User: The target is MaoC domain protein dehydratase from Pseudomonadota.

Target sequence: MKPGKTYEELEIGMSHENEHLVTEQDVMDFARVSGDFNPLHVDEEYAKTTVFGTRIAHGALTASFISAILGNDLPGPGAIFTEMNMRFKRPVKIGSKVLVRAEVSEKQDRLNRVTLAVKCSVDDKIVIQGEAKVMVPSSAKK

Starting minibinder: SREDLFVETLTKPVGLPRSDLETFLAMMLARHRRRNPDAVAETEWTETPDEVVGVMRIYRLRS

Predicted starting complex, target first:
Amino acid sequence: MKPGKTYEELEIGMSHENEHLVTEQDVMDFARVSGDFNPLHVDEEYAKTTVFGTRIAHGALTASFISAILGNDLPGPGAIFTEMNMRFKRPVKIGSKVLVRAEVSEKQDRLNRVTLAVKCSVDDKIVIQGEAKVMVPSSAKK
Amino acid sequence: SREDLFVETLTKPVGLPRSDLETFLAMMLARHRRRNPDAVAETEWTETPDEVVGVMRIYRLRS
């Protein structure tokens, strides 16, 4: 859907899901773009010595998938983010398939504000869980 | 006075890299500054035995 949803089109319980395969190339590209070359992400020999046993993706890369689903899909373009809470639960190893879900949990008419519950999962285990509050354009005349 | 633009709270277990959160906060601030070049960020970090919490507040000053 090219245009984002208007406030009136959003309903509590409305949801969107997508998936992202996290490749080695994605992590290396993110390191270059972000400047985050922490060896836990880019150096397999270093990462083998850690409790993770192998390289893990940047938490910021995984969190960006939440930003993407909210900005692209639900509510989509036009939403203004006013608050975001993210609780990181588990690392994401290279090669993981990350399932992202956003669901409308609350609406506030006075401010055209919507709360969405968000999460990222790998193998049915939560890696990030949180909420976003967004102001959404209205289609109604005032 | 100030105009609040955005609040972000990131929580992670102590064992996960803190730099990931710092990177994400920096990217979010840069995004806000594209629309509001005068935006200011204040970031507070707190730590318990199990978790690290970072709160970034982005705002601009009103004249």
């Amino acid at each position: 859907m090219k245009p984002g949803k208007t406030y009136e089109e959003l309903e509590i319980g409305m949801s969107h899901e997508n998936e992202h395969l996290v490749t080695e190339q994605d992590v290396m590209d993110f390191a270059r773009v972000s400047g985050d070359f922490n060896p836990l992400h880019v150096d397999e020999e270093y990462a083998k010595t850690t409790v993770f046993g192998t390289r893990i993706a940047h938490g910021a890369l995984t969190a960006s998938f939440i930003s993407a689903i909210l900005g692209n899909d639900l509510p989509g373009p036009g939403a203004i983010f006013t608050e975001m809470n993210m609780r990181f639960k588990r690392p994401v190893k290279i090669g993981s398939k990350v399932l992202v879900r956003a669901e409308v949990s609350e609406k506030q008419d006075r401010l055209n504000r919507v709360t969405l519950a968000v999460k990222c999962s790998v193998d049915d285990k939560i890696v990030i869980q949180g909420e976003a509050k967004v102001m959404v354009p209205s289609s109604a005349k005032k | 006075s100030r105009e609040d633009l955005f609040v972000e709270t990131l929580t992670k277990p102590v064992g996960l890299p803190r730099s990931d959160l710092e990177t994400f906060l920096a990217m979010m601030l840069a995004r806000h500054r594209r629309r509001n070049p005068d935006a200011v960020a204040e970031t507070e970090w707190t730590e318990t035995p199990d978790e690290v919490v970072g709160v970034m507040r982005i705002y601009r000053l009103r004249s």

All structures and binding outcomes here are computed, with no measurements behind them. Does F24H reduce the binder's hold on the target?

Reply: Yes, the predicted hold is greatly reduced. F24, in the binder's first helix, rests against target A60, A63 and M86, while the mutant has no reliable pose. Histidine is probably too polar for this hydrophobic patch.

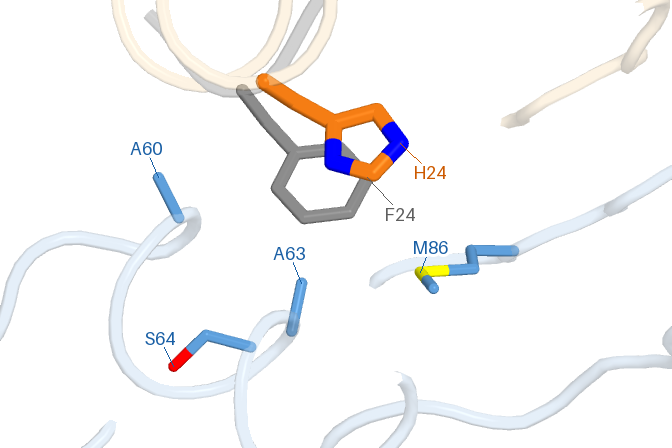
F24H is overlaid on the earlier pose near target A60, A63 and M86, with the old side chain gray, the new one orange and target residues blue. In every panel, a dashed line is a polar contact in that particular model; a bond that most other predictions lack is treated as absent in the text.

User: Is binding impaired by F24Y?

Reply: Yes, predicted binding is severely impaired. Tyrosine keeps the ring, yet the binder cannot be placed with confidence. The same patch may have no room or partner for a hydroxyl.

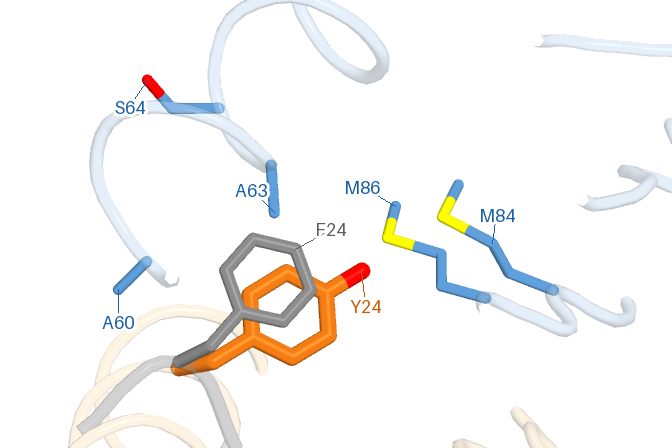
F24Y is overlaid on the earlier pose near target A60, A63 and M86.

User: How does D20I compare with the baseline in affinity?

Reply: It is predicted to fall far short. Despite the like charge of target D36 nearby, the helix residue D20 hydrogen-bonds to target H41 and the G59 backbone and lies against H58. Isoleucine cannot make those bonds, which may explain its uncertain placement.

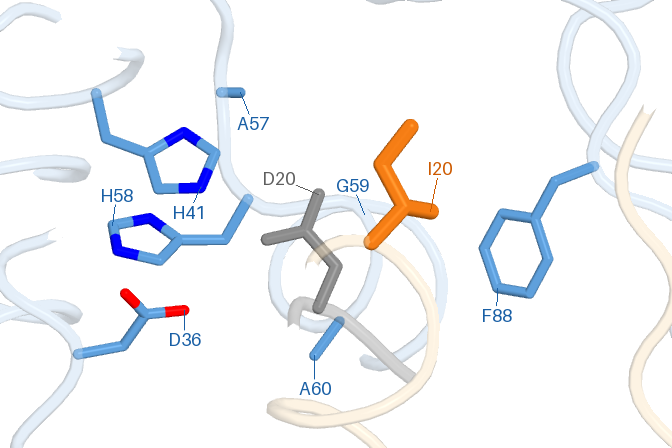
D20I is shown with target D36, H41, H58 and G59.

User: What happens with D20E and F24D together?

Reply: Modelled binding gets much weaker, and no dependable pose emerges. One replacement lengthens a hydrogen-bonding side chain and the other brings charge to the hydrophobic patch, so either could be responsible.

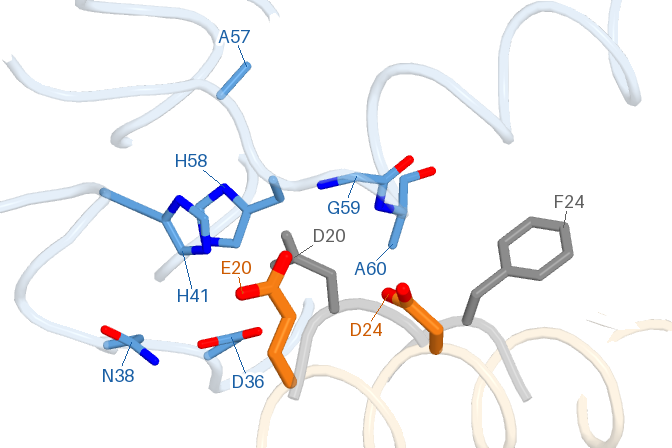
D20E and F24D are overlaid on the earlier pose near target H41, G59 and A60.

User: Does P17I loosen the hold?

Reply: Yes, the predicted hold is far looser. P17, in the binder loop before the helix, touches target L40 and I56. Isoleucine is also hydrophobic but gives no trustworthy pose, suggesting that proline's shape or rigidity matters.

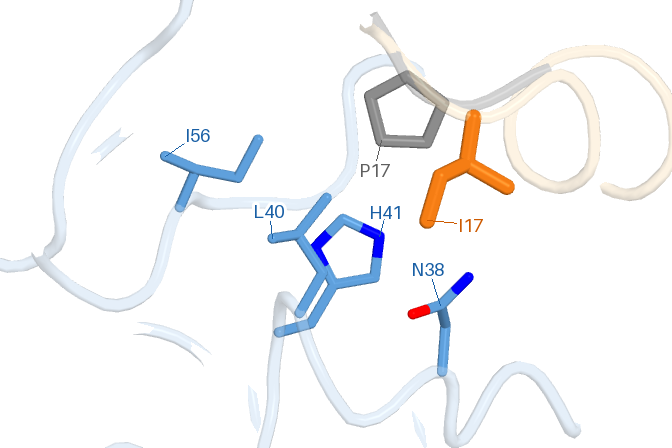
P17I is shown with target L40 and I56.

User: Is binding impaired by F6L with T23D?

Reply: Yes, heavily, in the prediction. F6, on the binder's first strand, lies along target F81 through M84, and the helix residue T23 meets target A60. The mutant's placement is unresolved. Losing the ring or adding an acid near target D36 could each contribute.

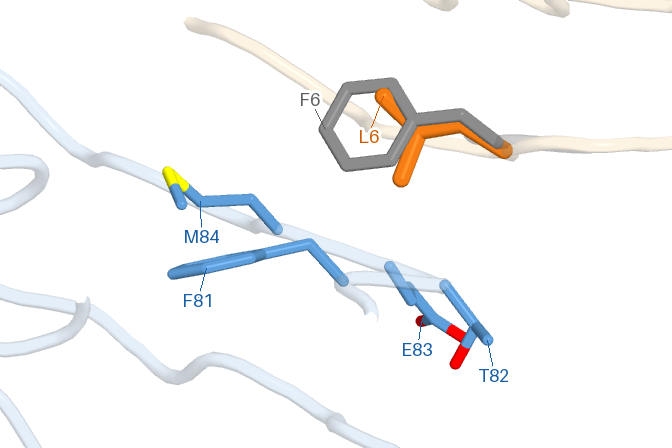
F6L is overlaid on the earlier pose beside target F81 through M84.

User: How does L10M with P17I compare with the baseline?

Reply: Its expected affinity is far lower. The strand residue L10 sits against target M86 and F88, but this mutant has no convincing pose. P17I alone already does that, so the effect of L10M is unknown.

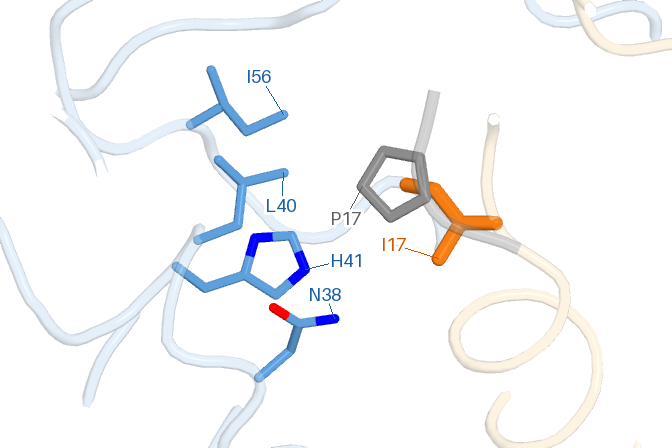
P17I is overlaid on the earlier pose near target L40 and I56.

User: What happens with L16P and S19G?

Reply: Predicted binding weakens sharply, leaving the pose in doubt. The loop residue L16 contacts target F52 and P91, while the helix residue S19 only grazes target D36 and N38. Proline might distort the loop, or glycine might loosen the helix.

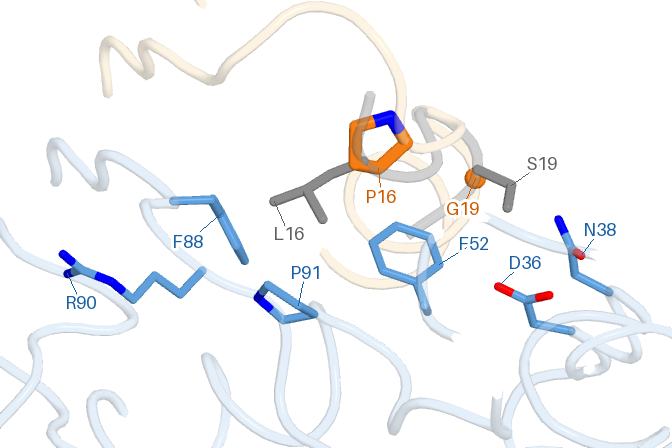
L16P and S19G are overlaid on the earlier pose near target D36, N38, F52 and P91.

User: Does D20Y reduce the hold?

Reply: Yes, the computed hold drops steeply, with no settled pose. As with the other replacements here, the side chain probably cannot reproduce aspartate's short polar reach to target H41 and G59.

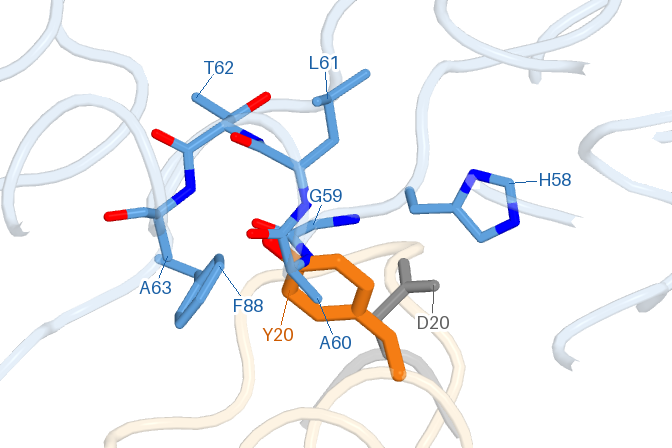
D20Y is overlaid on the earlier pose near target H58, G59 and A60.

User: Is binding impaired by L16K?

Reply: Yes, modelled binding is greatly impaired, and the binder's position becomes uncertain. Charged lysine likely suits target F52 and P91 less than leucine does. The starting design remains the baseline.

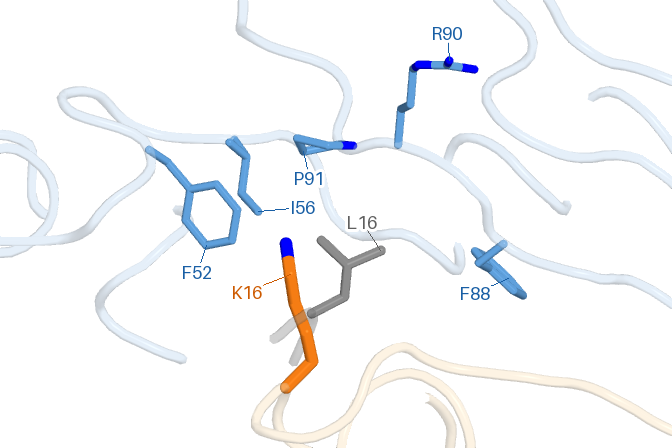
L16K is overlaid on the earlier pose near target F52 and P91.

User: How does I58V compare with the baseline?

Reply: It outperforms the baseline in predicted affinity and is carried forward. Neither residue at this position on the binder's third strand makes steady target contact, so the contacts do not explain the gain.

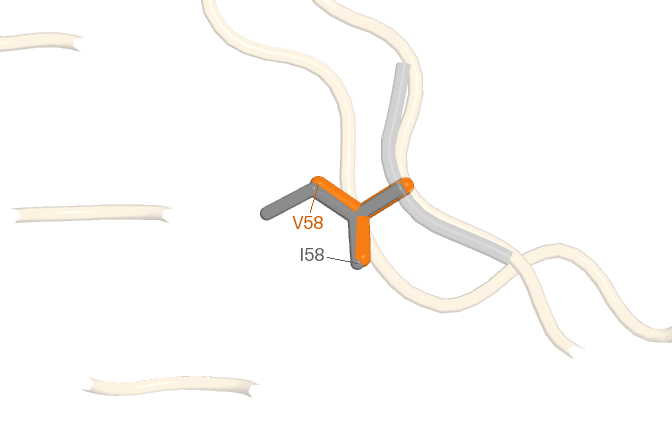
I58V is shown with no target residue close enough to draw.

User: What happens with D4Y?

Reply: Predicted binding improves, and D4Y joins the baseline. This first-strand position has no lasting target contact before or after. Binder F24 gains contact with target M84, so the benefit may be indirect.

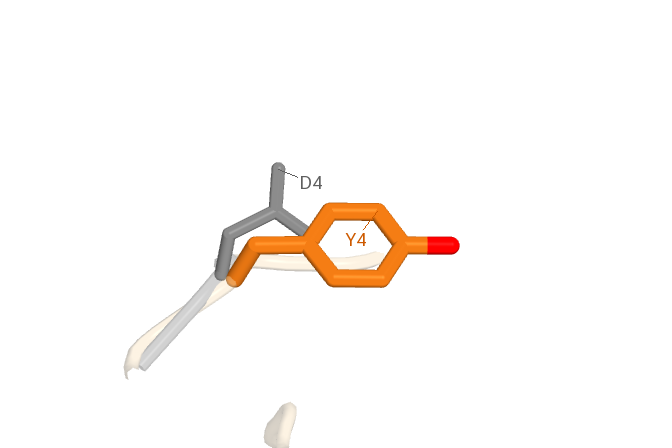
D4Y is shown with no target residue in drawing range.

User: Does T23M reduce the hold?

Reply: Yes, the expected hold is much reduced. In this baseline, T23 nestles against target F30 and A60 and hydrogen-bonds to D36. Methionine touches target F30, S34 and D36 but loses A60 and the bond, while binder L10 loses target F88. It may be too long for the site.

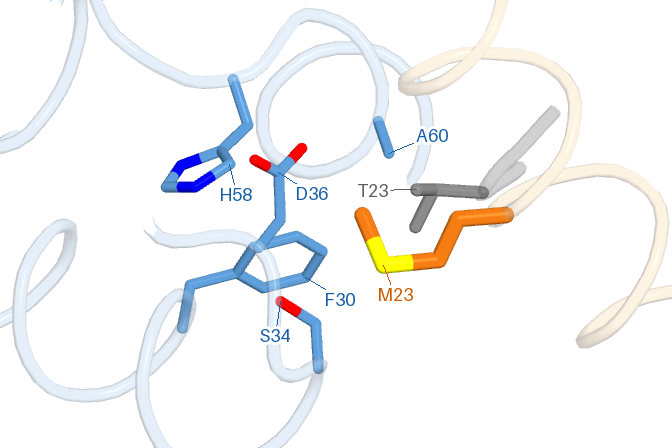
T23M is shown with target F30, S34, D36 and A60.

User: Is binding impaired by F6W?

Reply: Yes, predicted binding suffers greatly. Tryptophan keeps target F81, T82 and M84 but loses E83. Binder T23 also loses target F30, and binder F24 loses target M84, suggesting that the larger ring shifts the helix.

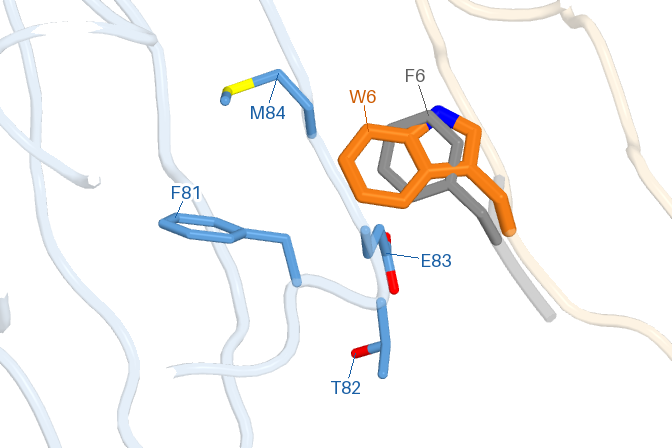
F6W is shown beside target F81 through M84.

User: How does V7I with T23N compare with the baseline?

Reply: It falls far short in computed affinity. On the strand, I7 preserves valine's backbone hydrogen bonds to target T82 and M84. N23 still bonds to target D36 but gives up packing against F30 and A60. That loss is a plausible cause, though neither replacement is tested alone.

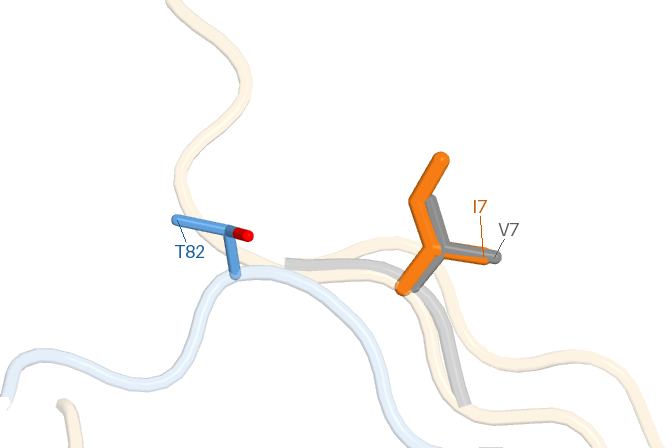
V7I is shown beside target T82.

User: What happens with H32F?

Reply: Predicted binding is roughly unchanged, so the baseline keeps H32. This helix residue only brushes target F81, whereas phenylalanine settles against it, but the added contact brings no clear benefit.

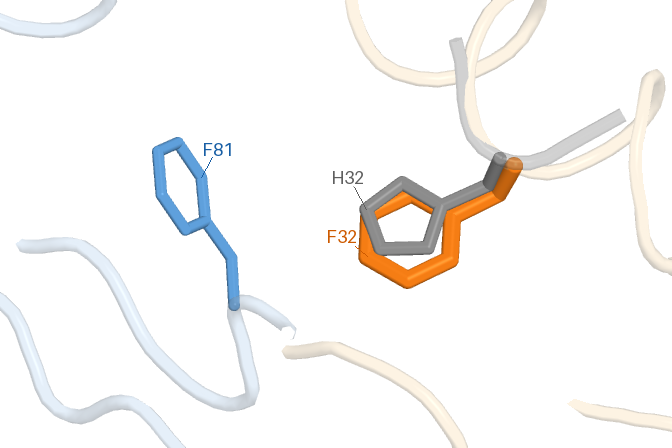
H32F is shown beside target F81.

User: Does F6L alone reduce the hold?

Reply: Yes, the modelled hold is reduced. Leucine retains target F81, T82 and E83 but no longer reaches M84. Given the tryptophan result, phenylalanine seems to have the most suitable size and shape of the three.

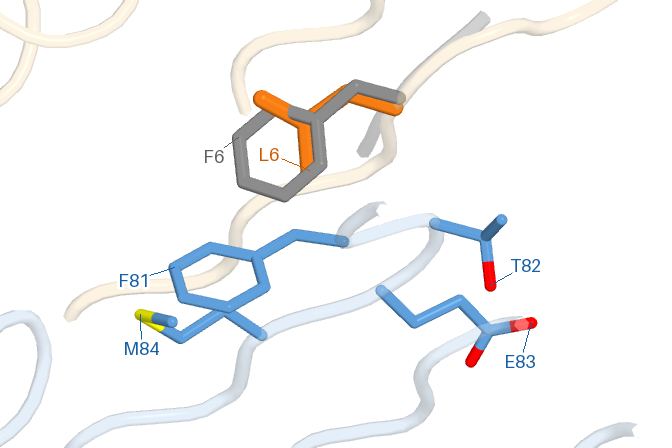
F6L is shown beside target F81 through M84.

User: Is binding impaired by T11F?

Reply: Yes, predicted binding is badly impaired. The strand residue T11 forms backbone hydrogen bonds with target M86 and F88 and leans on R87. The mutant lacks a credible pose, perhaps because the bulky ring disrupts strand pairing.

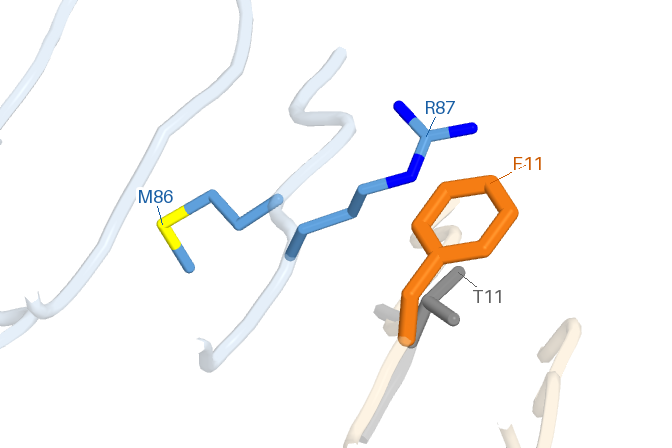
T11F is shown with target M86 and R87.

User: How does E8L with V53T compare with the baseline?

Reply: It is predicted to outperform the baseline, and both replacements are kept. L8 touches target M84 as E8 does, and a nonpolar side chain may suit that methionine better. Binder position 53, on the third strand, has no steady target contact either way. Neither replacement can be credited alone.

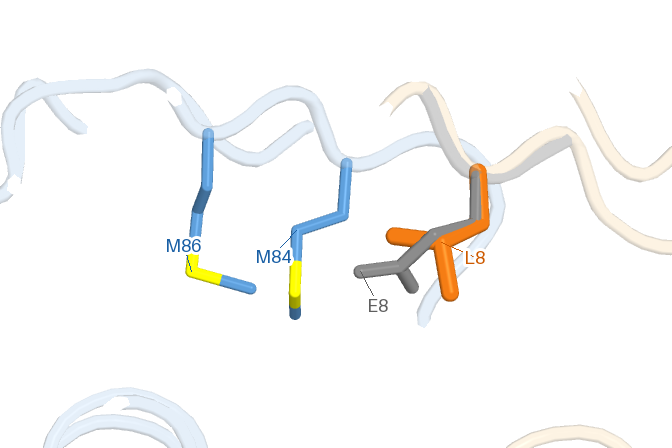
E8L is shown with target M84 and M86.

User: Which design is best overall?

Reply: The design carrying D4Y, E8L, V53T and I58V, which has a confidently modelled interface and far better predicted binding than the start.

Its sequence: SREYLFVLTLTKPVGLPRSDLETFLAMMLARHRRRNPDAVAETEWTETPDEVTGVMRVYRLRS

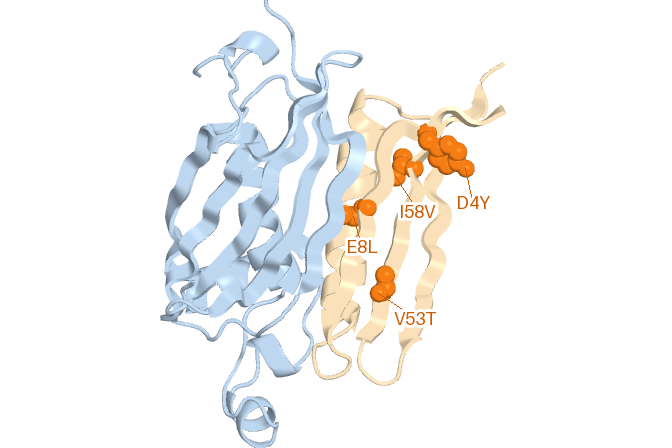
The final complex shows the target in pale blue and the binder in pale orange, with side chains changed from the start as orange spheres.

User: What does this target want from a binder?

Reply: The predictions favor a strand that pairs its backbone with target T82, M84, M86 and F88 through binder V7, T9 and T11. Along it, they favor phenylalanine at 6, compact threonine at 11 and possibly leucine at 8. In the loop, they favor hydrophobic L16 against target F52 and P91, and P17 against target L40.

In the binder's helix, they favor short, polar D20 bonding to the target G59 backbone, small T23 against target F30 and A60, and nonpolar F24 against target A60, A63, M84 and M86. Binder Y4 and V58 also help, despite making no steady target contact.

The predictions argue against polar groups at binder position 24, charge at 16, bulky side chains at 11, 20 or 23, isoleucine at 17, and either leucine or tryptophan at 6.